# Side-chain swaps in a nanobody against a Burkholderia chorismate pyruvate-lyase

The target, a probable chorismate pyruvate-lyase from Burkholderia: MHWVDSIDIDVLPVEACWLQAGGSLTRRLQALGEYSLSVVSEHRAFPHADEMAGLEGFGAQDCWIREVVMSLDGVPCVCARTLVPTSGIDSDWQDVRKLGNVPLGHLLYHPSITRTCFEYSVVEGRSPLADLSLRFGRISGRRLARRSRFFKSEIPIQVSECFLPDFWSFAAPQVLEAECAG

The starting binder, a 124-residue nanobody: QVQLQESGGGLVQPGGSLRLSCAASGRTDDNFTLGWFRQAPGKGREFVASIFWKLDITDYTDSVKGRFTISRDNAKNTMYLQMNNLKPEDTATYYCARIPTDGEKLGSQEDYHWGQGTQVTVSS

A model of the two together, with the target as the first chain:
Amino acid sequence: MHWVDSIDIDVLPVEACWLQAGGSLTRRLQALGEYSLSVVSEHRAFPHADEMAGLEGFGAQDCWIREVVMSLDGVPCVCARTLVPTSGIDSDWQDVRKLGNVPLGHLLYHPSITRTCFEYSVVEGRSPLADLSLRFGRISGRRLARRSRFFKSEIPIQVSECFLPDFWSFAAPQVLEAECAG
Amino acid sequence: QVQLQESGGGLVQPGGSLRLSCAASGRTDDNFTLGWFRQAPGKGREFVASIFWKLDITDYTDSVKGRFTISRDNAKNTMYLQMNNLKPEDTATYYCARIPTDGEKLGSQEDYHWGQGTQVTVSS
Repeated sequence: MHWVDSIDIDVLPVEACWLQAGGSLTRRLQALGEYSLSVVSEHRAFPHADEMAGLEGFGAQDCWIREVVMSLDGVPCVCARTLVPTSGIDSDWQDVRKLGNVPLGHLLYHPSITRTCFEYSVVEGRSPLADLSLRFGRISGRRLARRSRFFKSEIPIQVSECFLPDFWSFAAPQVLEAECAG
Repeated sequence: QVQLQESGGGLVQPGGSLRLSCAASGRTDDNFTLGWFRQAPGKGREFVASIFWKLDITDYTDSVKGRFTISRDNAKNTMYLQMNNLKPEDTATYYCARIPTDGEKLGSQEDYHWGQGTQVTVSS
């Protein structure tokens, strides 16, 4: 996947709004319907090449990987892939292992944590996030992704989120430019 | 609508201990974080400790690690801060707060719900 730091490609206004929206994605999803989260997998693996660049020197090690799907009214809307370098999962990020079906945001929106700006991608080719996104919802339609890093200290946690094609049926009637701006 | 009430502050000698309590009422689920903050005269409110209620996940600022312990009693809807080996620099008004885990801005205190505060004075 190719990650860029600004959206100046062909996206609809509603798409740009959701991709660029700060704050809790969980809170924004809950405003659209009955939210649920399912854990797809939790395992250790070496990060993919596009994921390594985002981990800034911590990518040359195995990561704890958490994959989830978030649904509205039982319809898969967003899938996410979280990477925690092994050095982080054994230290500052150890509590990520306790989450189960609890959304990661409950650990991230905290006074001791900072977040980078988003990077964006149109899901394409073979990558772990692409493969995850194709397991849910209809195969046709564009899959738009964003990622950022969170820091409690020096070791990042990288969160990548993919908006699935069926999500936009929930978002389109609700989105105004002012609401997404914040 | 959550309401927070602190208690347990007082005057203590250096090396002493105190236990603060924060009674929380009006909440509807366990997916929330409560925290302790403190404010010395002429300074801003600084983070001390927090607890994510559902999973009992705790965090501390570096200057209190090993001396302070945050805990909760789910049946009483009450958070505690056990403060051991108190130092003069721990002197402050201590506030209980609800830290939104679904806030608009990471690291901002604008969305917090605050208690009234309780005074802790560490003096010989």

The site centred on a target loop running from Y109 to R115. In the starting model, the nanobody's CDR2 covered the neighbouring, largely helical stretch from D95 to L107, while its framework residue F47 rested against target H110 and P111. CDR3 lay along the loop and also reached target F150, S24 and R27.

All structures and outcomes here were computed, with each swap's effect inferred from a predicted interface rather than measured. Numbering is sequential along each chain and follows no antibody scheme. Each round began from the best design so far, called the parent sequence.

## Round 1: G to L at position 103

Carrying G to L at position 103, the binder formed a weaker predicted interaction than the parent sequence. This CDR3 glycine had made a backbone-to-backbone hydrogen bond with target S24. Leucine only grazed S24, and binder E104 lost both its packing and its salt bridge with target R27. Glycine may have allowed a close approach that a bulky side chain could not, and it was retained.

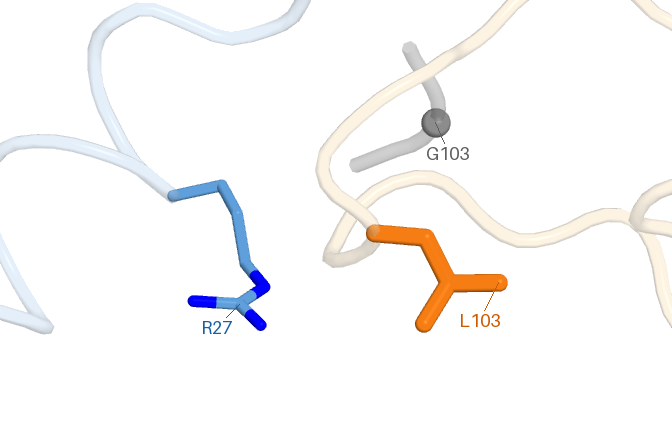
G to L at position 103, with the old side chain in gray, the new one in orange and target R27 in blue. Each close-up shows one of several predicted models, with close polar atoms joined by dashes; only those that persist from model to model count as bonds in the text.

## Round 2: T to S at position 58

The variant with T to S at position 58 was predicted to bind on par with the parent sequence. Both residues merely brushed target D95, so the methyl group of this CDR2 threonine apparently contributed little. The swap was not kept.

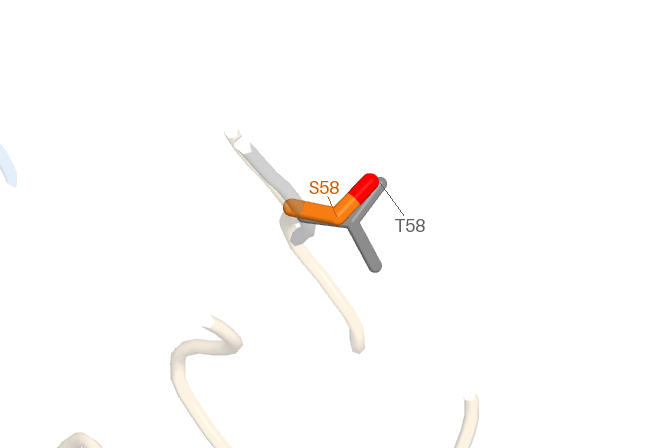
T to S at position 58, with no target residue near enough to draw.

## Round 3: F to L at position 52 and T to K at position 101

Once F to L at position 52 and T to K at position 101 were in the sequence, predicted affinity was far lower. Binder F52 had leaned on target V102 and H106, and binder T101 had touched and hydrogen-bonded to that same histidine. The variant could not be placed reliably, leaving no new contacts to read. Disturbing two partners of H106 may have been costly, but the swaps' effects could not be separated. Both were dropped.

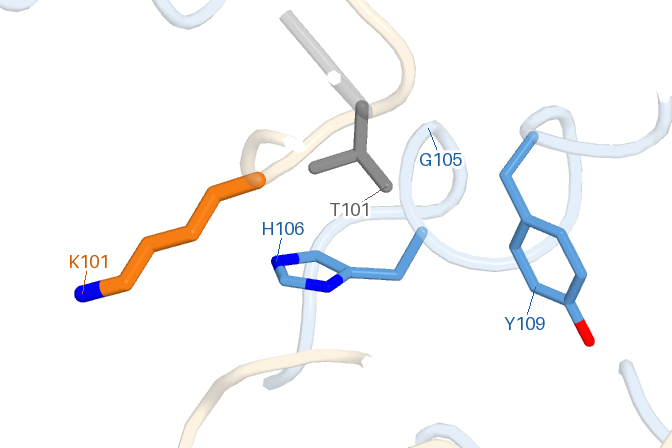
T to K at position 101, with target G105, H106 and Y109.

## Round 4: L to V at position 55

When L to V at position 55 was introduced, the computed verdict for binding was severe impairment. The CDR2 leucine had nestled against target L99 and V102, whereas the valine variant gave no trustworthy binding geometry. Valine is also hydrophobic, but it is shorter and perhaps could not reach this patch. Leucine stayed.

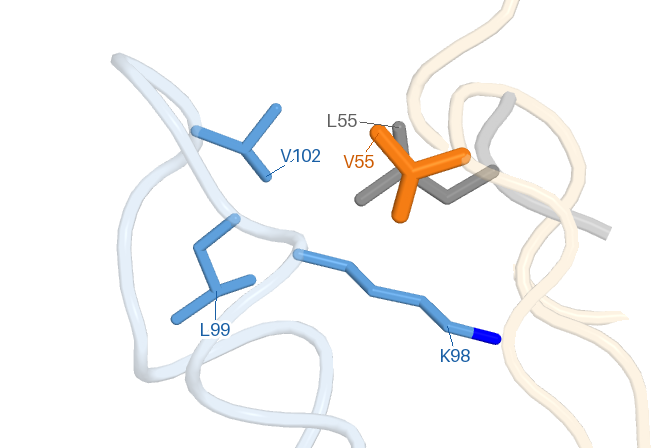
L to V at position 55, with target K98, L99 and V102.

## Round 5: I to Y at position 57

Modelling suggested that I to Y at position 57 greatly loosened binding relative to the parent sequence. Isoleucine had fitted against target D95, K98 and L107, all helical residues. With tyrosine, the nanobody's placement became uncertain. A large ring with a polar tip may not have suited the space beside CDR2, and the swap was discarded.

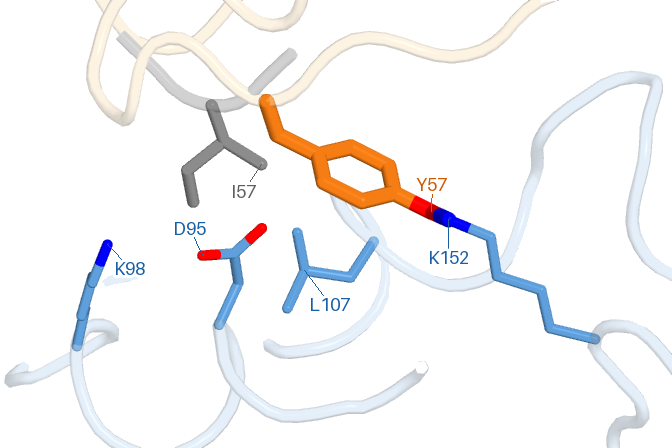
I to Y at position 57, with target D95, K98, L107 and K152.

## Round 6: G to N at position 107

With G to N at position 107 in place, the nanobody was predicted to bind better. This CDR3 glycine had made no lasting contact. Asparagine settled against target P111 and hydrogen-bonded to the backbone of target I113, although binder E104 lost its packing with target R27. An amide is a natural partner for exposed loop backbone, which probably explained the gain. N107 entered the parent sequence.

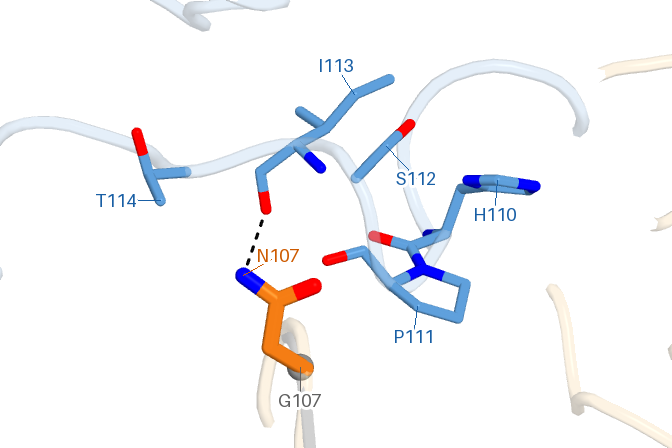
G to N at position 107, with the target loop from H110 to T114.

## Round 7: L to I at position 106

Carrying L to I at position 106, the binder formed a modelled interaction that roughly matched that of the parent sequence. The CDR3 leucine had sat among target Y109, R115 and F150. Isoleucine kept those neighbours, added target I113 and made a main-chain hydrogen bond with the backbone of target H110, while binder T101 gained contact with target Y109. The extra contacts brought no clear benefit, and leucine remained.

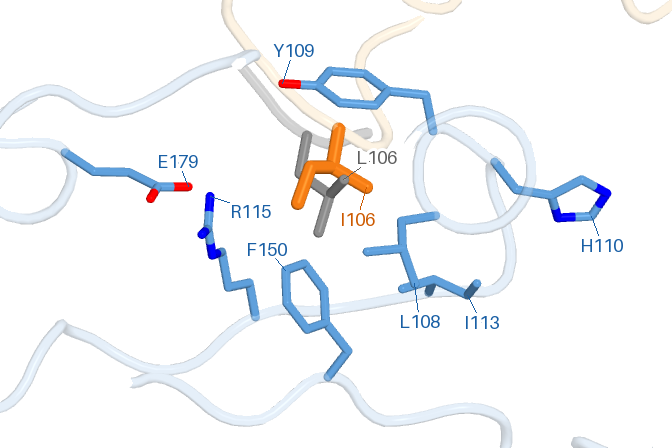
L to I at position 106, with target residues including Y109, H110, I113, R115 and F150.

## Round 8: T to D at position 58

The variant with T to D at position 58 was expected to bind about as well as the parent sequence. Threonine had no consistent partner in this background, and aspartate only skimmed target D95. Even a negative charge near that carboxylate made little difference, suggesting a peripheral position. Threonine was kept.

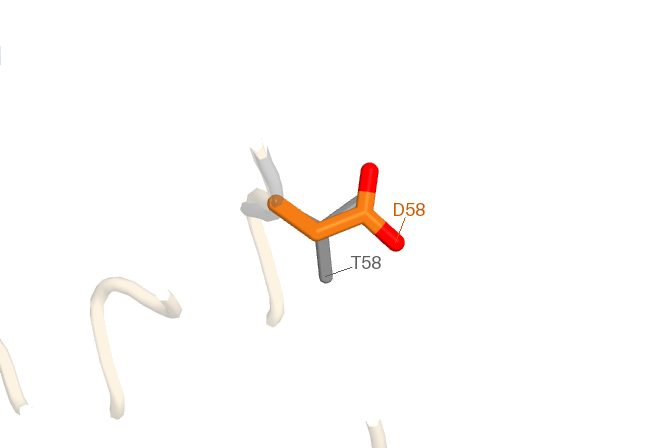
T to D at position 58, with no target residue close enough to appear.

## Round 9: L to F at position 55

Once L to F at position 55 was in the sequence, computed affinity was lower. Leucine had contacted target L99 in this parent sequence. Phenylalanine spread across target K98, L99 and V102, and binder D102 gained a salt bridge with target R27, so the contacts did not explain the decline. Taken with the valine result, it suggested a preference for leucine's size and shape. The swap was dropped.

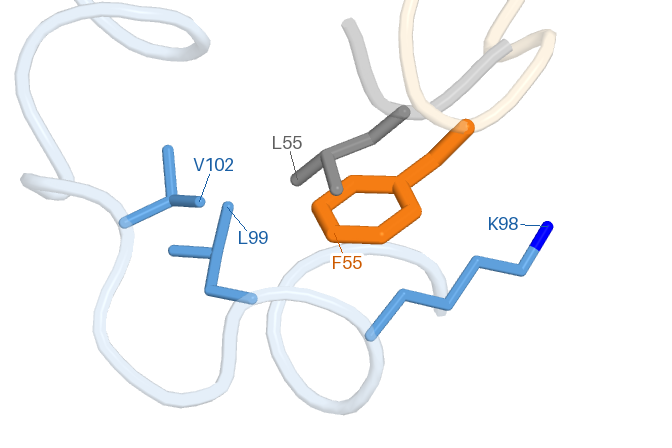
L to F at position 55, with target K98, L99 and V102.

## Round 10: T to L at position 101

When T to L at position 101 was introduced, the predicted verdict for binding was impairment. Leucine still lay against target H106 but lacked the hydrogen bond that threonine had made to it. Binder E104 also lost a salt bridge with target R28. The missing polar contacts or leucine's longer, differently branched shape could have been responsible. The parent sequence stood.

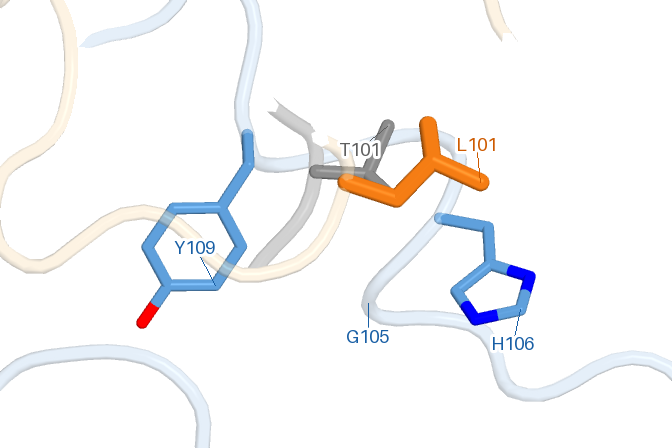
T to L at position 101, with target G105, H106 and Y109.

## Round 11: Y to E at position 112

The modelled complex suggested that Y to E at position 112 loosened binding sharply. Binder Y112 had only grazed target P111, and glutamate found no stable partner. Elsewhere in CDR3, T101 lost its hydrogen bond to target H106, E104 its salt bridge with target R28, and L106 its contact with target Y109. Binder D102 gained a backbone hydrogen bond with target S24 and a salt bridge with target R27, without compensating. The tyrosine may have supported the shape of CDR3, and it stayed.

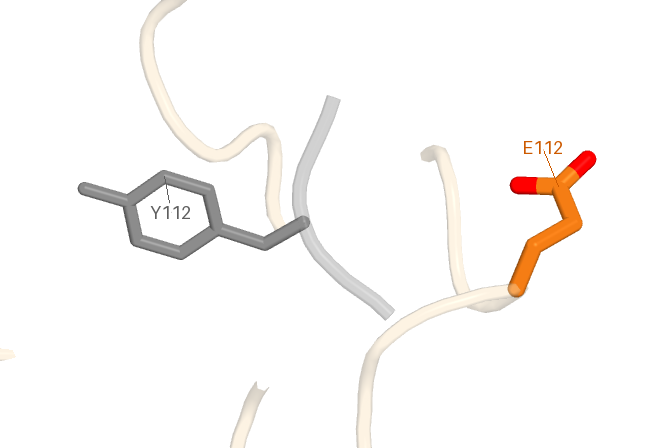
Y to E at position 112, with the old binder laid onto the new pose and no target residue near enough to draw.

## Round 12: F to W at position 52

With F to W at position 52 in place, the nanobody was predicted to bind worse. Tryptophan kept phenylalanine's contacts with target V102 and H106 and extended to L99 and L107, while binder N31 gained a hydrogen bond to target H106. These additions did not account for the result, though the larger ring may have fitted less comfortably. Phenylalanine was retained.

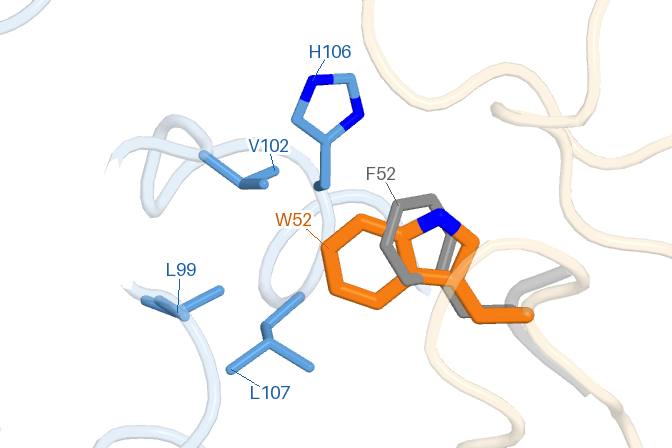
F to W at position 52, with target L99, V102, H106 and L107.

## Round 13: S to L at position 50

Carrying S to L at position 50, the binder formed a stronger predicted interaction than the parent sequence. The CDR2 serine had touched and hydrogen-bonded to target H110. Leucine gave up that bond but covered both H110 and P111, and binder D59 switched its hydrogen bond from target S112 to H110. Binder T101 and the backbone of G103 engaged target Y109, while binder E104 lost its salt bridge with target R28. Burying more of the proline while the histidine kept a polar partner probably helped. L50 was carried forward.

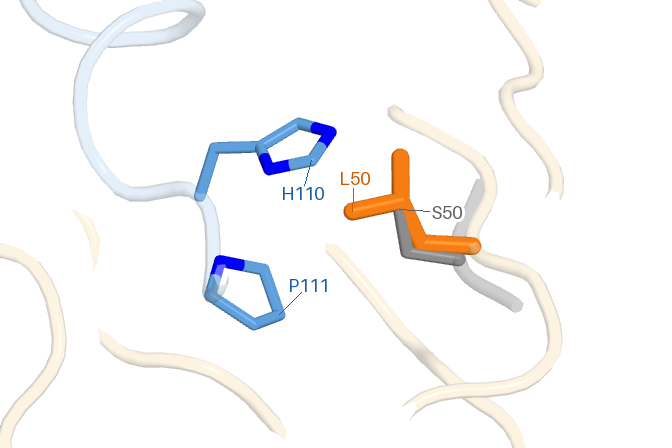
S to L at position 50, with target H110 and P111.

## Round 14: T to I at position 101 and L to I at position 106

The variant with T to I at position 101 and L to I at position 106 was predicted to bind more strongly than the parent sequence. Binder I101 kept contact with target H106 but lost Y109. Binder I106 retained target Y109, I113 and F150, exchanged L108 and R115 for T114, and made a backbone-to-backbone hydrogen bond with H110. Binder I99 lost its contact with target P111.

Binder T101 had already lost its hydrogen bond to target H106, so a nonpolar replacement may have cost less than in round 10. Isoleucine also preserved threonine's beta branching. Neither swap was tested alone in this background, so the credit belonged to the pair, and both were kept.

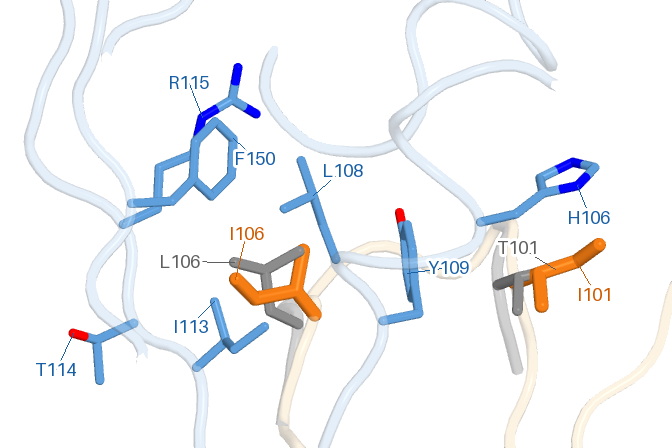
T to I at position 101 and L to I at position 106, with target residues including H106, Y109, I113, T114 and F150.

## Round 15: N to G at position 107

Once N to G at position 107 was in the sequence, predicted affinity was far lower. The reversion removed the side chain that had met target P111 and bonded to the backbone of target I113, and no dependable pose emerged. This supported the reading of asparagine as an anchor, though glycine's flexibility may also have mattered. N107 stayed.

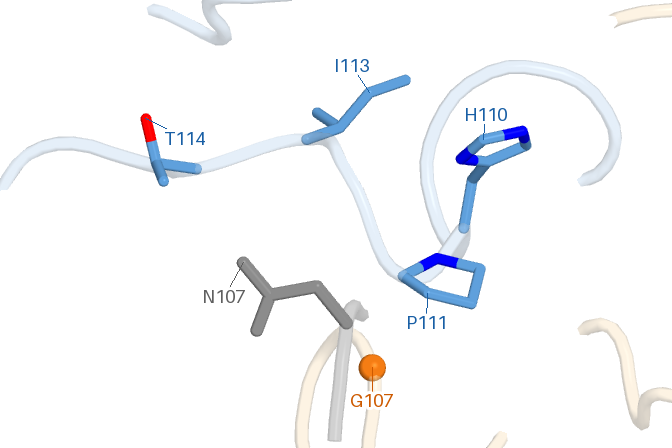
N to G at position 107, with target H110, P111, I113 and T114.

## Round 16: N to Y at position 31 and F to Y at position 32

When N to Y at position 31 and F to Y at position 32 were introduced, the computed verdict for binding was impairment. In CDR1, Y31 rested against target H106, which asparagine had only brushed, while neither residue at position 32 held a contact. The contacts did not explain the loss, and neither swap could be singled out. Both were discarded.

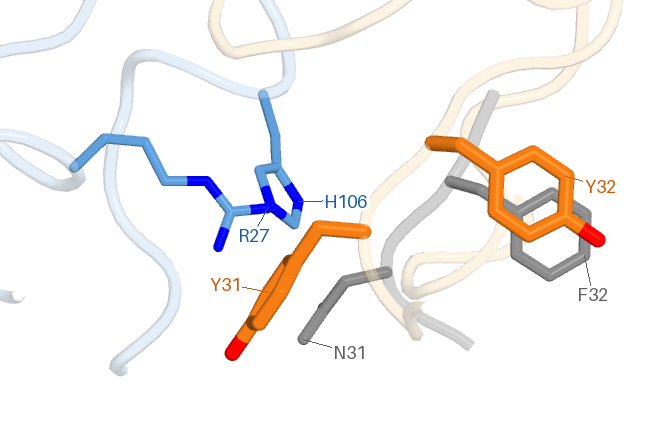
N to Y at position 31 and F to Y at position 32, with target R27 and H106.

## The final design and what the target wants

The best design came from round 14 and carried S to L at position 50, T to I at position 101, L to I at position 106 and G to N at position 107. Its predicted binding was far better than that of the start, and its interface was modelled with confidence.

The final sequence: QVQLQESGGGLVQPGGSLRLSCAASGRTDDNFTLGWFRQAPGKGREFVALIFWKLDITDYTDSVKGRFTISRDNAKNTMYLQMNNLKPEDTATYYCARIPIDGEKINSQEDYHWGQGTQVTVSS

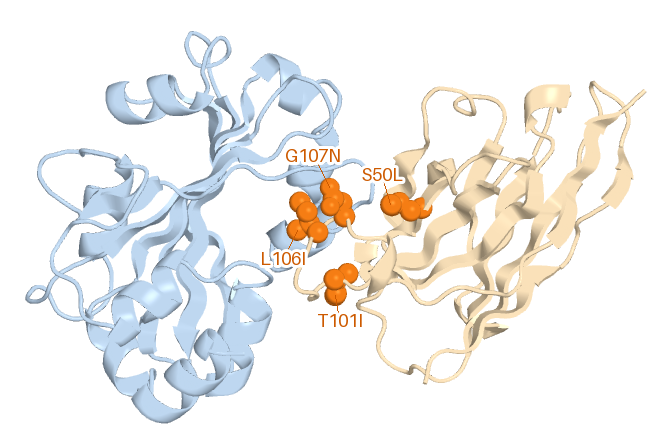
The whole final complex, with the target in pale blue, the binder in pale orange and the side chains that differ from the start as orange spheres.

The predictions favored a close grip on the target loop around H110 and P111. That meant asparagine at binder position 107 to bond with the loop's backbone, and leucine at 50 to cover the histidine and proline, supported by binder F37, F47 and D59. Isoleucines at 101 and 106 were favored as a pair, the first against target H106 and the second among target Y109, I113, T114 and F150.

On the helical side, the predictions favored hydrophobic residues of particular sizes in CDR2: phenylalanine at 52, leucine at 55 and isoleucine at 57. In CDR3 they favored keeping glycine at 103 and tyrosine at 112, while binder position 58 tolerated both small polar replacements.

The modelled results argued against larger aromatics at binder positions 52, 55 and 57, valine at 55, leucine at 101 or 103, glycine at 107, glutamate at 112, and the paired swaps of rounds 3 and 16. Extra contacts alone were a poor guide to predicted binding, which seemed to depend more on side-chain fit and on hydrogen bonding to the target loop.